# Fitting a nanobody to the UPF0502 protein of Burkholderia lata

A phenylalanine stood on a helix, the only aromatic residue in a site that mixed leucines, valines and prolines with charged and polar side chains. It belonged to our target, the UPF0502 protein Bcep18194_B0081 from Burkholderia lata. Every structure and outcome here was predicted by computer, and none was measured at the bench.

The target: MNTTPDTPTPRALRELTPLEARIVGVLVEKQHTVPDTYPLSLNALTAGCNQKTARAPVMSVSEDEVTTALDGLKHLSLVMEGSSSRVPRFEHNVNRVLGIPSQAIALLTILLLRGPQTAAELRLNSARLHGFADISSVEAFLDELAARAQPLVVRLPRAPGARENRWMHLMCGEVNLADFASADAGGADSVPPSEFEALKAEQKRLADEVARLNALVLRMASELGIDVDAQGDAS

The starting nanobody: QLQLVESGGGLVQAGGSMRLSCAASGSIINYWMGWHRQAPGKQRELVAAILNDITIYDDSVKGRFTISRDNTKNTVYLQMNSLKVEDTAVYYCARHGRGPDDPRDYWGQGTQVTVSS

Modelled complex:
Amino acid sequence: MNTTPDTPTPRALRELTPLEARIVGVLVEKQHTVPDTYPLSLNALTAGCNQKTARAPVMSVSEDEVTTALDGLKHLSLVMEGSSSRVPRFEHNVNRVLGIPSQAIALLTILLLRGPQTAAELRLNSARLHGFADISSVEAFLDELAARAQPLVVRLPRAPGARENRWMHLMCGEVNLADFASADAGGADSVPPSEFEALKAEQKRLADEVARLNALVLRMASELGIDVDAQGDAS
Amino acid sequence: QLQLVESGGGLVQAGGSMRLSCAASGSIINYWMGWHRQAPGKQRELVAAILNDITIYDDSVKGRFTISRDNTKNTVYLQMNSLKVEDTAVYYCARHGRGPDDPRDYWGQGTQVTVSS
């Protein structure tokens, strides 16, 4: 019984399901990219959720599943259903519910649709929603989103060998390594697994060749009576 | 130059508990602090990480390990419960870089955790 009725609690958004987050992202995206068809019908919204491109992960959801998720989003006031058409149409209410500027919404949207990304990738992938002047302005909006009392994004630890940190949204709760690894595998222009394996094979081939050459040098030294162990005591 | 010093490792029986500490010589506020482990013959892997109040766990330890911090002591903790023989490793604390202007990772020397059956 931890209710505090005397002081209004700031509105806290519950964790979204993955489909709820996808729907919000699709509605924001289509508002900017195909304004003539926005607000979206259920059919158009479902098609947007199931797109094969610009989505990580790719989903295969039914209109019934989307309808159920829309009910949840309407209870959160994140989606509104219009009544001016013979078929229901849906629009987002992200600006009002989250109280963040349009630039921040653009970044959050790309994270909802495509998963973890660097600030550079976010600038590129958000270009149809907002034209950011440079990566520093993207990072400034991300920093503001992360500094909220209820953070909406987080800067992830840099992966070994990576040049930049990736960012991830927190709309579906805390990030875990399984979600991070899965999104990383599907979301970025990374080295394909076959190319990575080819590089590993070449590295091993070169290491084997060095070992073979070293063995030859040692054999030649032995045949000539040269003691290479005294030289090798560099340690 | 930031120094990280791990402590609390040792020998423990399977099913037991252990708490690791990592004392930093500088601020940990707004940095990802991570616990990594390296078992013999294996690569070092991230086990848990914390940024302020946000935590990340590897699936193999989720529900058993808890990462926490005390900003006033610049210290990060790893509470390890229900330990398994597979948790045997050298555990390293790290402070991870946070962008192009602050890119450097810092590592401790490590503390051995051995879980006996």

We will count sequentially along each chain, without antibody numbering, so any residue above 117 is the target's. At the start, the binder's Trp32 in CDR1 lay across target residues Val154 to Pro157. Its Leu46, Ile56 and Asp58 gathered around target Leu177, while the CDR3 backbone hydrogen-bonded to target Arg155, Arg158 and Asn165. Each mutant was made from the best design so far, the incumbent, and compared with it.

## Ile56→Val + Gly99→Asp

We began with Ile56→Val + Gly99→Asp, and the modelled interaction got weaker. Ile56 in CDR2 had rested against target Val175, Asn176 and Leu177, and the backbone of Gly99 in CDR3 had bonded to Asn165. The mutant could not be placed reliably, so its contacts offered no explanation, and the starting design stayed.

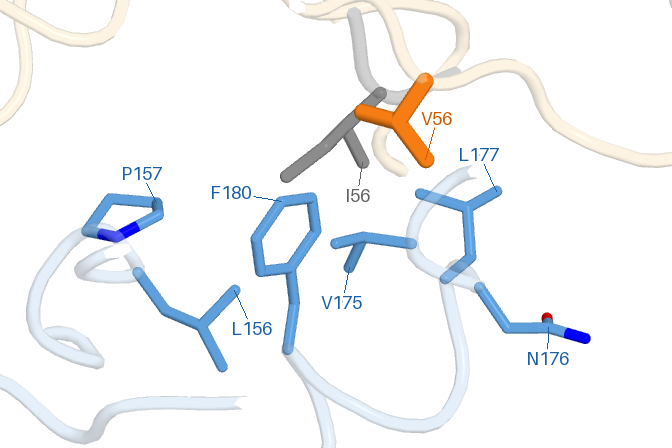
Ile56→Val, with the old side chain in gray, the new one in orange, and target residues including Val175, Leu177 and Phe180 in blue. Only one of the repeated predictions is pictured each time, with dashes for its possible hydrogen bonds; only those that persist from model to model count as bonds in the text.

## His96→Tyr

His96→Tyr on its own weakened the modelled interaction. This CDR3 histidine had no consistent partner on the target, and the tyrosine mutant had no dependable pose. The cause remained unclear, and we kept the starting design.

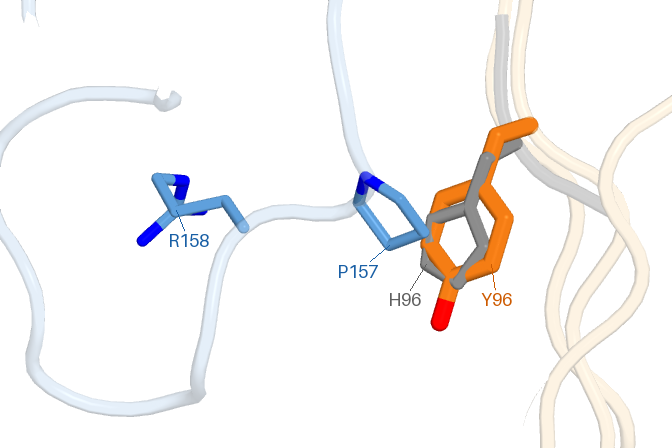
His96→Tyr near target Pro157 and Arg158, with the old binder overlaid on the new pose.

## Ile56→Val + His96→Tyr

With Ile56→Val + His96→Tyr, the modelled interaction got stronger, and both changes were carried forward. The binder shifted. Val56 kept target Val175 and Leu177 but exchanged Asn176 for Phe180, our phenylalanine. Tyr96 settled against target Pro157, and Trp32 also reached Phe180.

Notice that the same tyrosine had been a setback beside Ile56. Valine is one carbon smaller, and that trim may have allowed a seating in which the tyrosine ring could meet the proline.

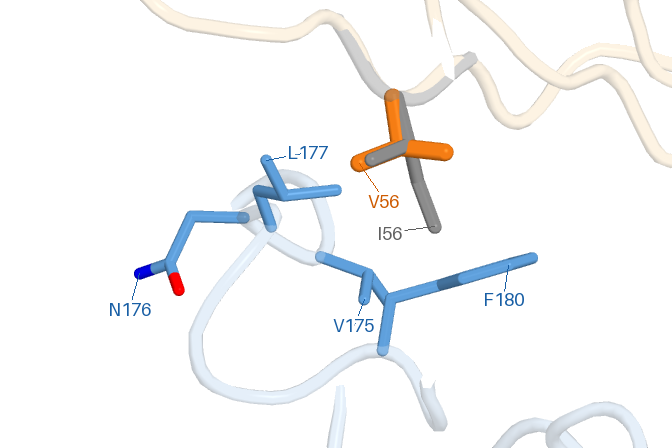
Ile56→Val among target Val175, Asn176, Leu177 and Phe180, with the old binder overlaid on the new pose.

## Tyr96→Met + Pro103→Tyr

Next came Tyr96→Met + Pro103→Tyr in CDR3, which gave a weaker modelled interaction and was set aside. Met96 still touched target Pro157, and Tyr103 both packed against and hydrogen-bonded to Arg158, where proline had offered a backbone bond. Despite some gains elsewhere, Trp32 lost target Val154, Thr55 its bond to Glu174, and Arg98 its backbone bond to Arg155. Those losses may have outweighed the gains.

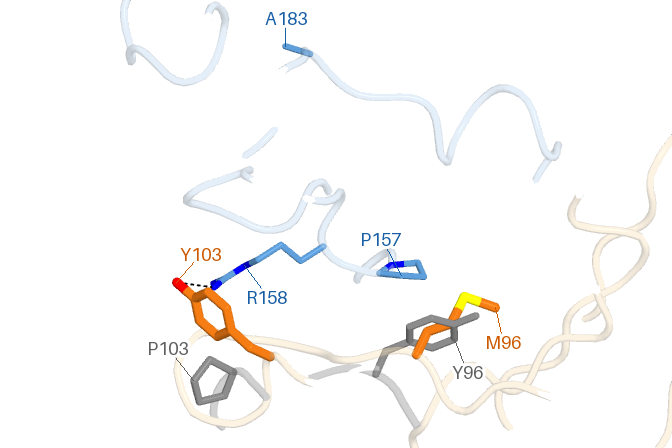
Tyr96→Met + Pro103→Tyr with target Pro157, Arg158 and Ala183.

## Ile54→Lys + Arg98→Pro

Ile54→Lys + Arg98→Pro left the modelled interaction far weaker, with no trustworthy pose. Ile54 in CDR2 had sat against target Val154 and Leu170, a greasy spot for a charged lysine. Arg98 had bonded to Arg155 through its backbone, which proline would constrain and deprive of its amide hydrogen. Either change could have been responsible.

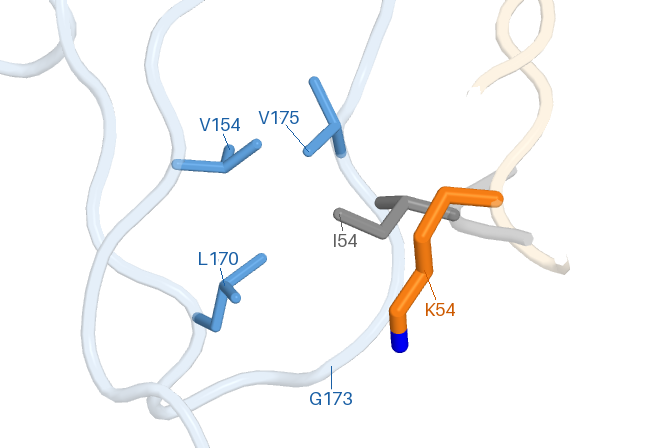
Ile54→Lys beside target Val154, Leu170 and Val175.

## Val56→Leu + Gly99→Ser

After Val56→Leu + Gly99→Ser, the modelled interaction was much weaker. Val56 had nestled among target Val175, Leu177 and Phe180, while Gly99 only grazed Arg155 and Asn165. Added bulk or reduced loop flexibility might have mattered, but the mutant's placement was too uncertain to tell.

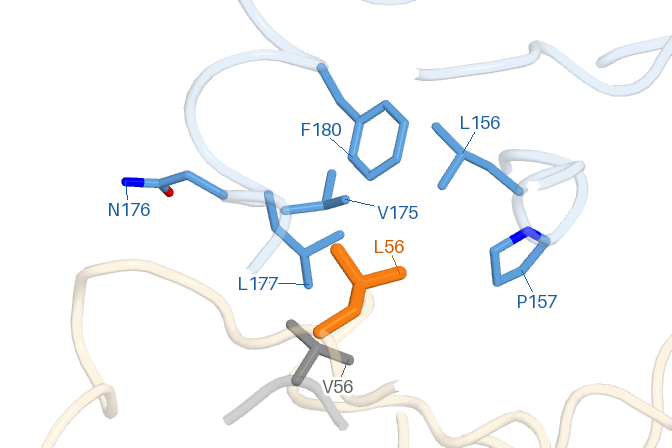
Val56→Leu with target residues including Val175, Leu177 and Phe180.

## Asp105→Tyr

Asp105→Tyr made the modelled interaction slightly stronger and gave us a new incumbent. The aspartate, late in CDR3, had made no lasting contact. In a shifted pose, tyrosine lay along target Arg158, Ala159 and Pro160, hydrogen-bonding to the Arg158 backbone and to Asp184. Tyr96 also gained target Phe180, and the Arg98 backbone bonded to Asn165. A broad ring with a polar tip plausibly suited this target loop, which offered both nonpolar surface and accessible backbone.

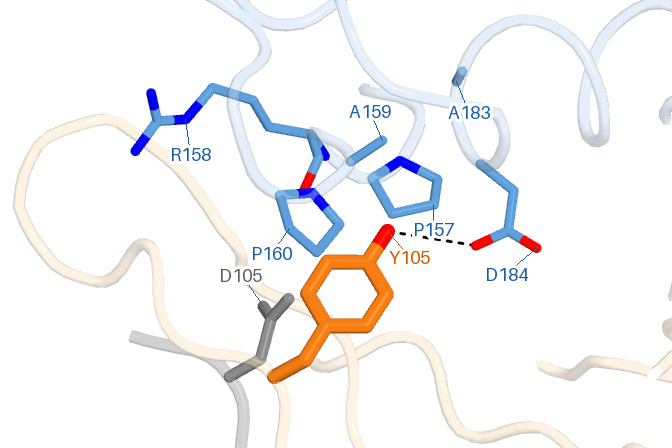
Asp105→Tyr with target residues including Arg158, Ala159, Pro160 and Asp184.

## Gly99→Asp + Asp101→Ser

Gly99→Asp + Asp101→Ser strengthened the modelled interaction, and we kept both. Where glycine had only brushed the target, Asp99 formed a salt bridge with Arg155. Position 101 had no steady contact before or after. Nearby, Gly97 gained a backbone-to-backbone hydrogen bond with target Arg158, and Pro100 came against that same arginine.

In effect, a negative charge had moved along CDR3 to a place with a positive partner. That is a tempting explanation, but the changes came together, and Asp99 had also appeared in our weaker first mutant.

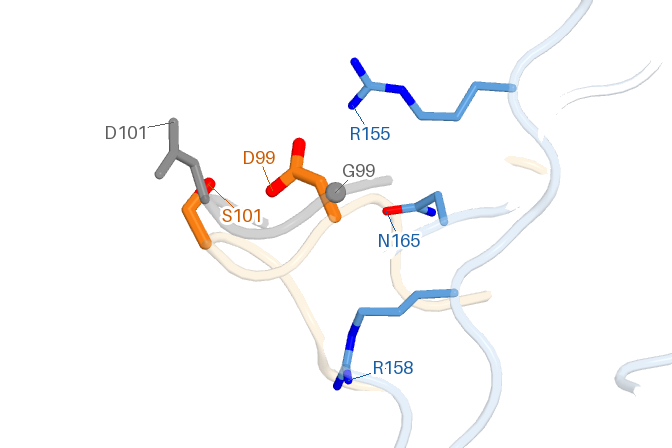
Gly99→Asp + Asp101→Ser with target Arg155, Arg158 and Asn165.

## Gly97→Phe

The single change Gly97→Phe weakened the modelled interaction sharply. Glycine had bonded to the main chain of target Arg158, and with phenylalanine no convincing pose emerged. Such a close approach probably depended on glycine's small size or its freedom to bend.

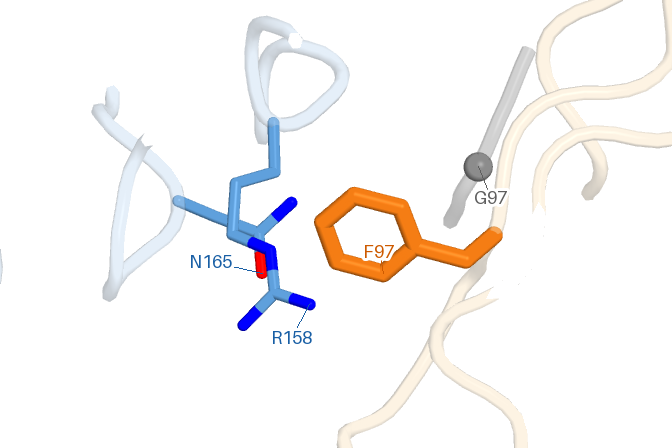
Gly97→Phe beside target Arg158 and Asn165.

## Thr55→Asn + Asp58→Val

Thr55→Asn + Asp58→Val, both in CDR2, left the modelled interaction essentially unchanged, so the incumbent stayed. Thr55 had hydrogen-bonded to target Glu174, whereas Asn55 merely skimmed Glu174 and Val175. Val58 leaned on Leu177 as aspartate had. Asp99 added packing against target Arg155, while Trp32, Leu46 and Ile54 each lost some. Valine may have suited its leucine neighbour well enough to offset the losses.

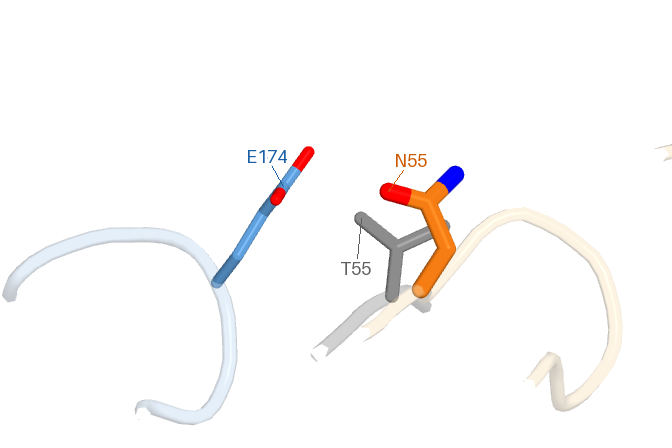
Thr55→Asn beside target Glu174.

## Val56→Leu + Tyr105→Asp

For Val56→Leu + Tyr105→Asp, the modelled interaction came out far weaker. Leucine kept valine's target partners, but Asp105 met Ala183 instead of Arg158 and Pro160. The binder shifted, bringing its His36 to target Ser182 and Asp184, while the hydrogen bonds from Thr55, Gly97 and Arg98 disappeared. Removing the tyrosine may have unseated CDR3, though leucine could have contributed.

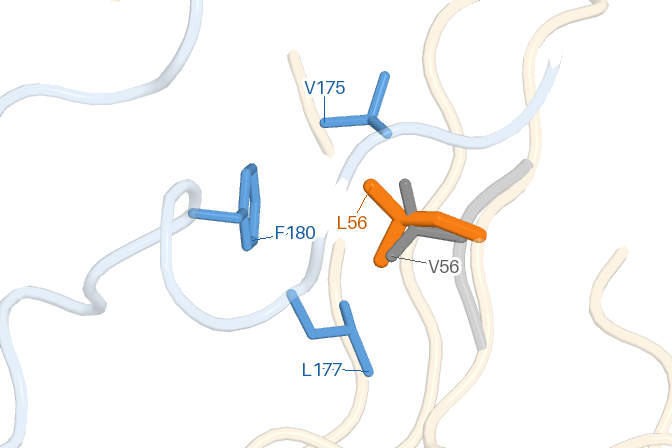
Val56→Leu among target Val175, Leu177 and Phe180, with the old binder overlaid on the new pose.

## Tyr96→His + Tyr105→Asp

Tyr96→His + Tyr105→Asp restored two starting residues and greatly weakened the modelled interaction. Tyr96 had spanned target Pro157 and Phe180, and Tyr105 had held Pro160 and the Arg158 backbone. Without them the binder found no reliable position, suggesting that one or both rings anchored the loop.

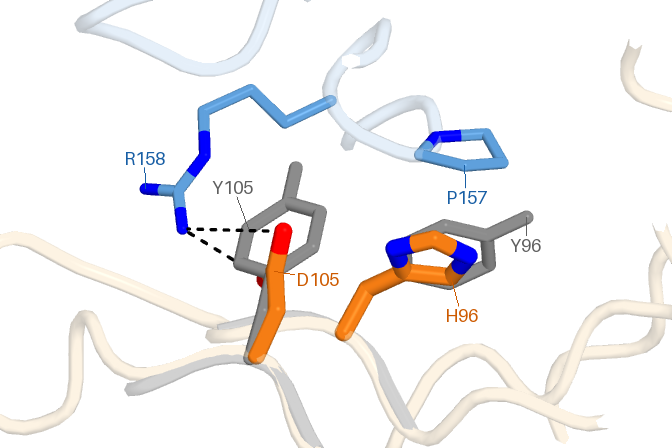
Tyr96→His + Tyr105→Asp near target Pro157 and Arg158, with the old binder overlaid on the new pose.

## Val56→Ile + Tyr105→Glu

Val56→Ile + Tyr105→Glu produced a much weaker modelled interaction. The pose was uncertain, so we could not see what replaced valine's fit near target Phe180 or tyrosine's on Pro160. Glutamate reaches farther than aspartate but still lacks a ring, a possible cause that could not be separated from isoleucine's extra bulk.

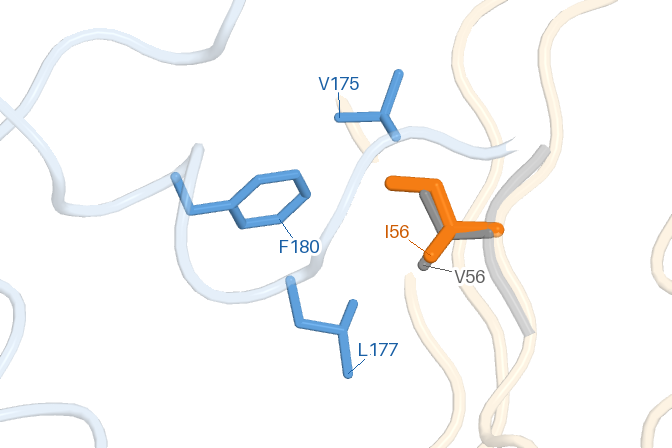
Val56→Ile among target Val175, Leu177 and Phe180, with the old binder overlaid on the new pose.

## Pro100→Asn

With Pro100→Asn, the modelled interaction grew stronger, and this mutant became the incumbent. Proline had simply rested against target Arg158. Asparagine hydrogen-bonded to that arginine and to the backbone of Arg163. This CDR3 change came alone, so it earned the credit. Its amide, able to donate and accept hydrogen bonds, probably suited this polar corner, although a less rigid backbone may also have helped.

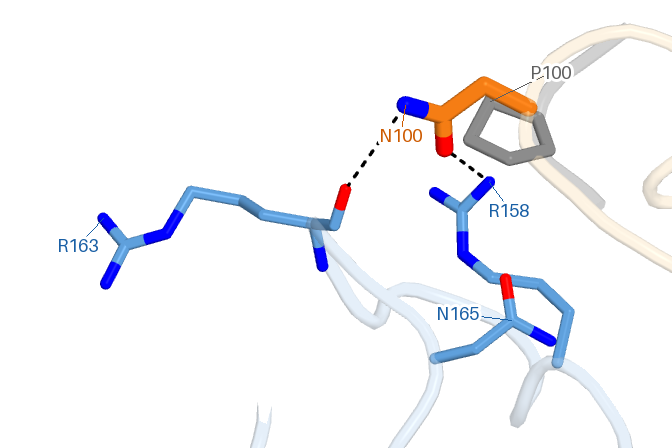
Pro100→Asn with target Arg158, Arg163 and Asn165.

## Tyr96→His + Tyr105→Asp, with Asn100 present

On this incumbent, Tyr96→His + Tyr105→Asp again made the modelled interaction far weaker. This time we had contacts to inspect. His96 hardly reached target Pro157 and no longer met Phe180, while Asp105 had no stable partner. Val56 lost Phe180 too. New contacts elsewhere, including a salt bridge from binder Lys62 to target Glu174, evidently did not compensate.

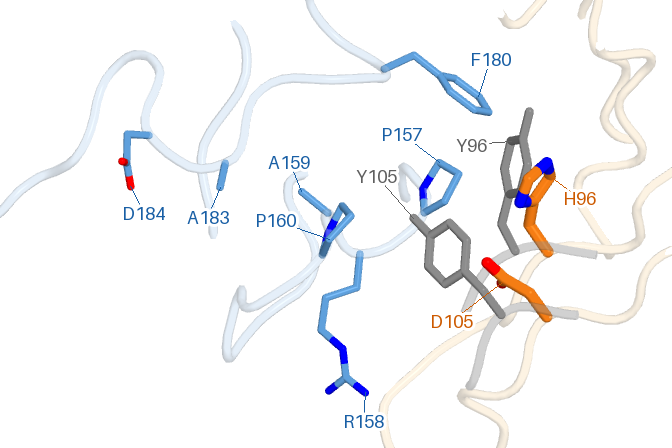
Tyr96→His + Tyr105→Asp with target residues including Pro157, Arg158, Pro160 and Phe180.

## Gly97→Asn + Asp99→Glu

Gly97→Asn + Asp99→Glu weakened the modelled interaction by a wide margin. Asn97 hydrogen-bonded to target Asn165 and the Arg158 backbone, in place of glycine's main-chain pairing. But Glu99 scarcely touched Arg155, and the salt bridge was gone, as was the bond from binder Arg98 to Asn165. Framework Arg44 picked up target Ser194 and Glu195, outside the site. The larger side chains may have disturbed a closely fitted loop, even with its charge preserved.

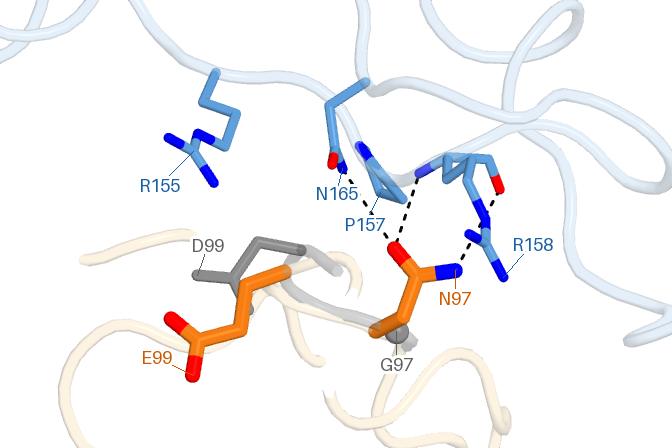
Gly97→Asn + Asp99→Glu near target Arg155, Arg158 and Asn165, with the old binder overlaid on the new pose.

## Arg98→Ser + Tyr105→Asp

Under Arg98→Ser + Tyr105→Asp, the modelled interaction became much weaker, and no credible pose remained. Arg98 had bonded to target Asn165 through its backbone, which serine could in principle also do. Suspicion therefore fell on losing the ring that lay against Arg158 and Pro160, though serine was never tested alone.

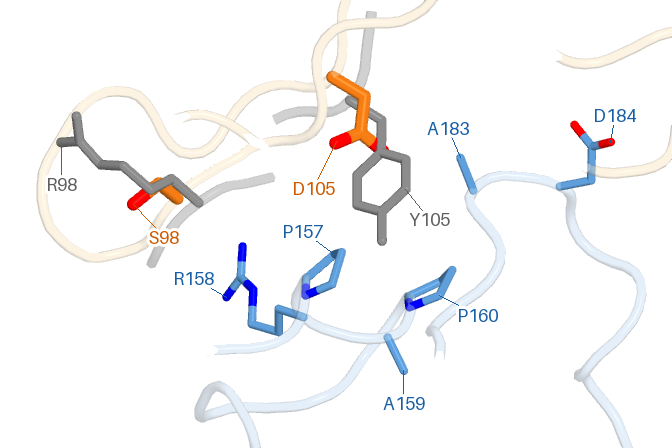
Arg98→Ser + Tyr105→Asp with target residues including Arg158, Ala159 and Pro160.

## What the predictions favored

The best design overall was the one made by Pro100→Asn, carrying Ile56→Val + His96→Tyr + Gly99→Asp + Pro100→Asn + Asp101→Ser + Asp105→Tyr. Its modelled interaction was far stronger than the starting design's, and its interface was predicted with confidence.

Its sequence: QLQLVESGGGLVQAGGSMRLSCAASGSIINYWMGWHRQAPGKQRELVAAILNDITVYDDSVKGRFTISRDNTKNTVYLQMNSLKVEDTAVYYCARYGRDNSDPRYYWGQGTQVTVSS

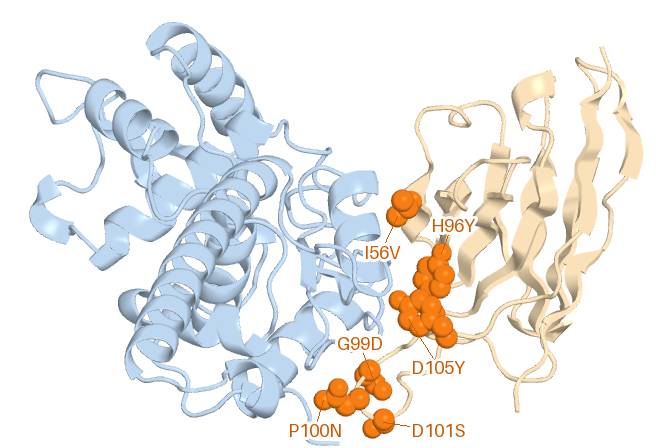
The whole final complex, with the target in pale blue, the binder in pale orange, and side chains that differ from the start as orange spheres.

So what did this target want? Over its nonpolar surface, the predictions favored a close hydrophobic fit: binder Trp32 across Val154, Leu156, Pro157 and Phe180, Ile54 on Val154 and Leu170, and a compact Val56 among Val175, Leu177 and Phe180. They favored tyrosines beside the target's prolines, with Tyr96 on Pro157, provided Val56 accompanied it, and Tyr105 on Pro160.

Around the target's arginines, they favored a precisely placed polar CDR3: glycine at 97 against the Arg158 backbone, the backbone of 98 bonded to Asn165, a short acid at 99 facing Arg155, and an amide at 100 reaching Arg158 and Arg163. Binder positions 55 and 58 tolerated the one pair of changes tried.

The predictions argued against bulk at 97. Less certainly, since these changes came in pairs, they also disfavored an acid replacing Tyr105, histidine or methionine replacing Tyr96, larger side chains at 56, lysine at 54, proline at 98 and a longer acid at 99.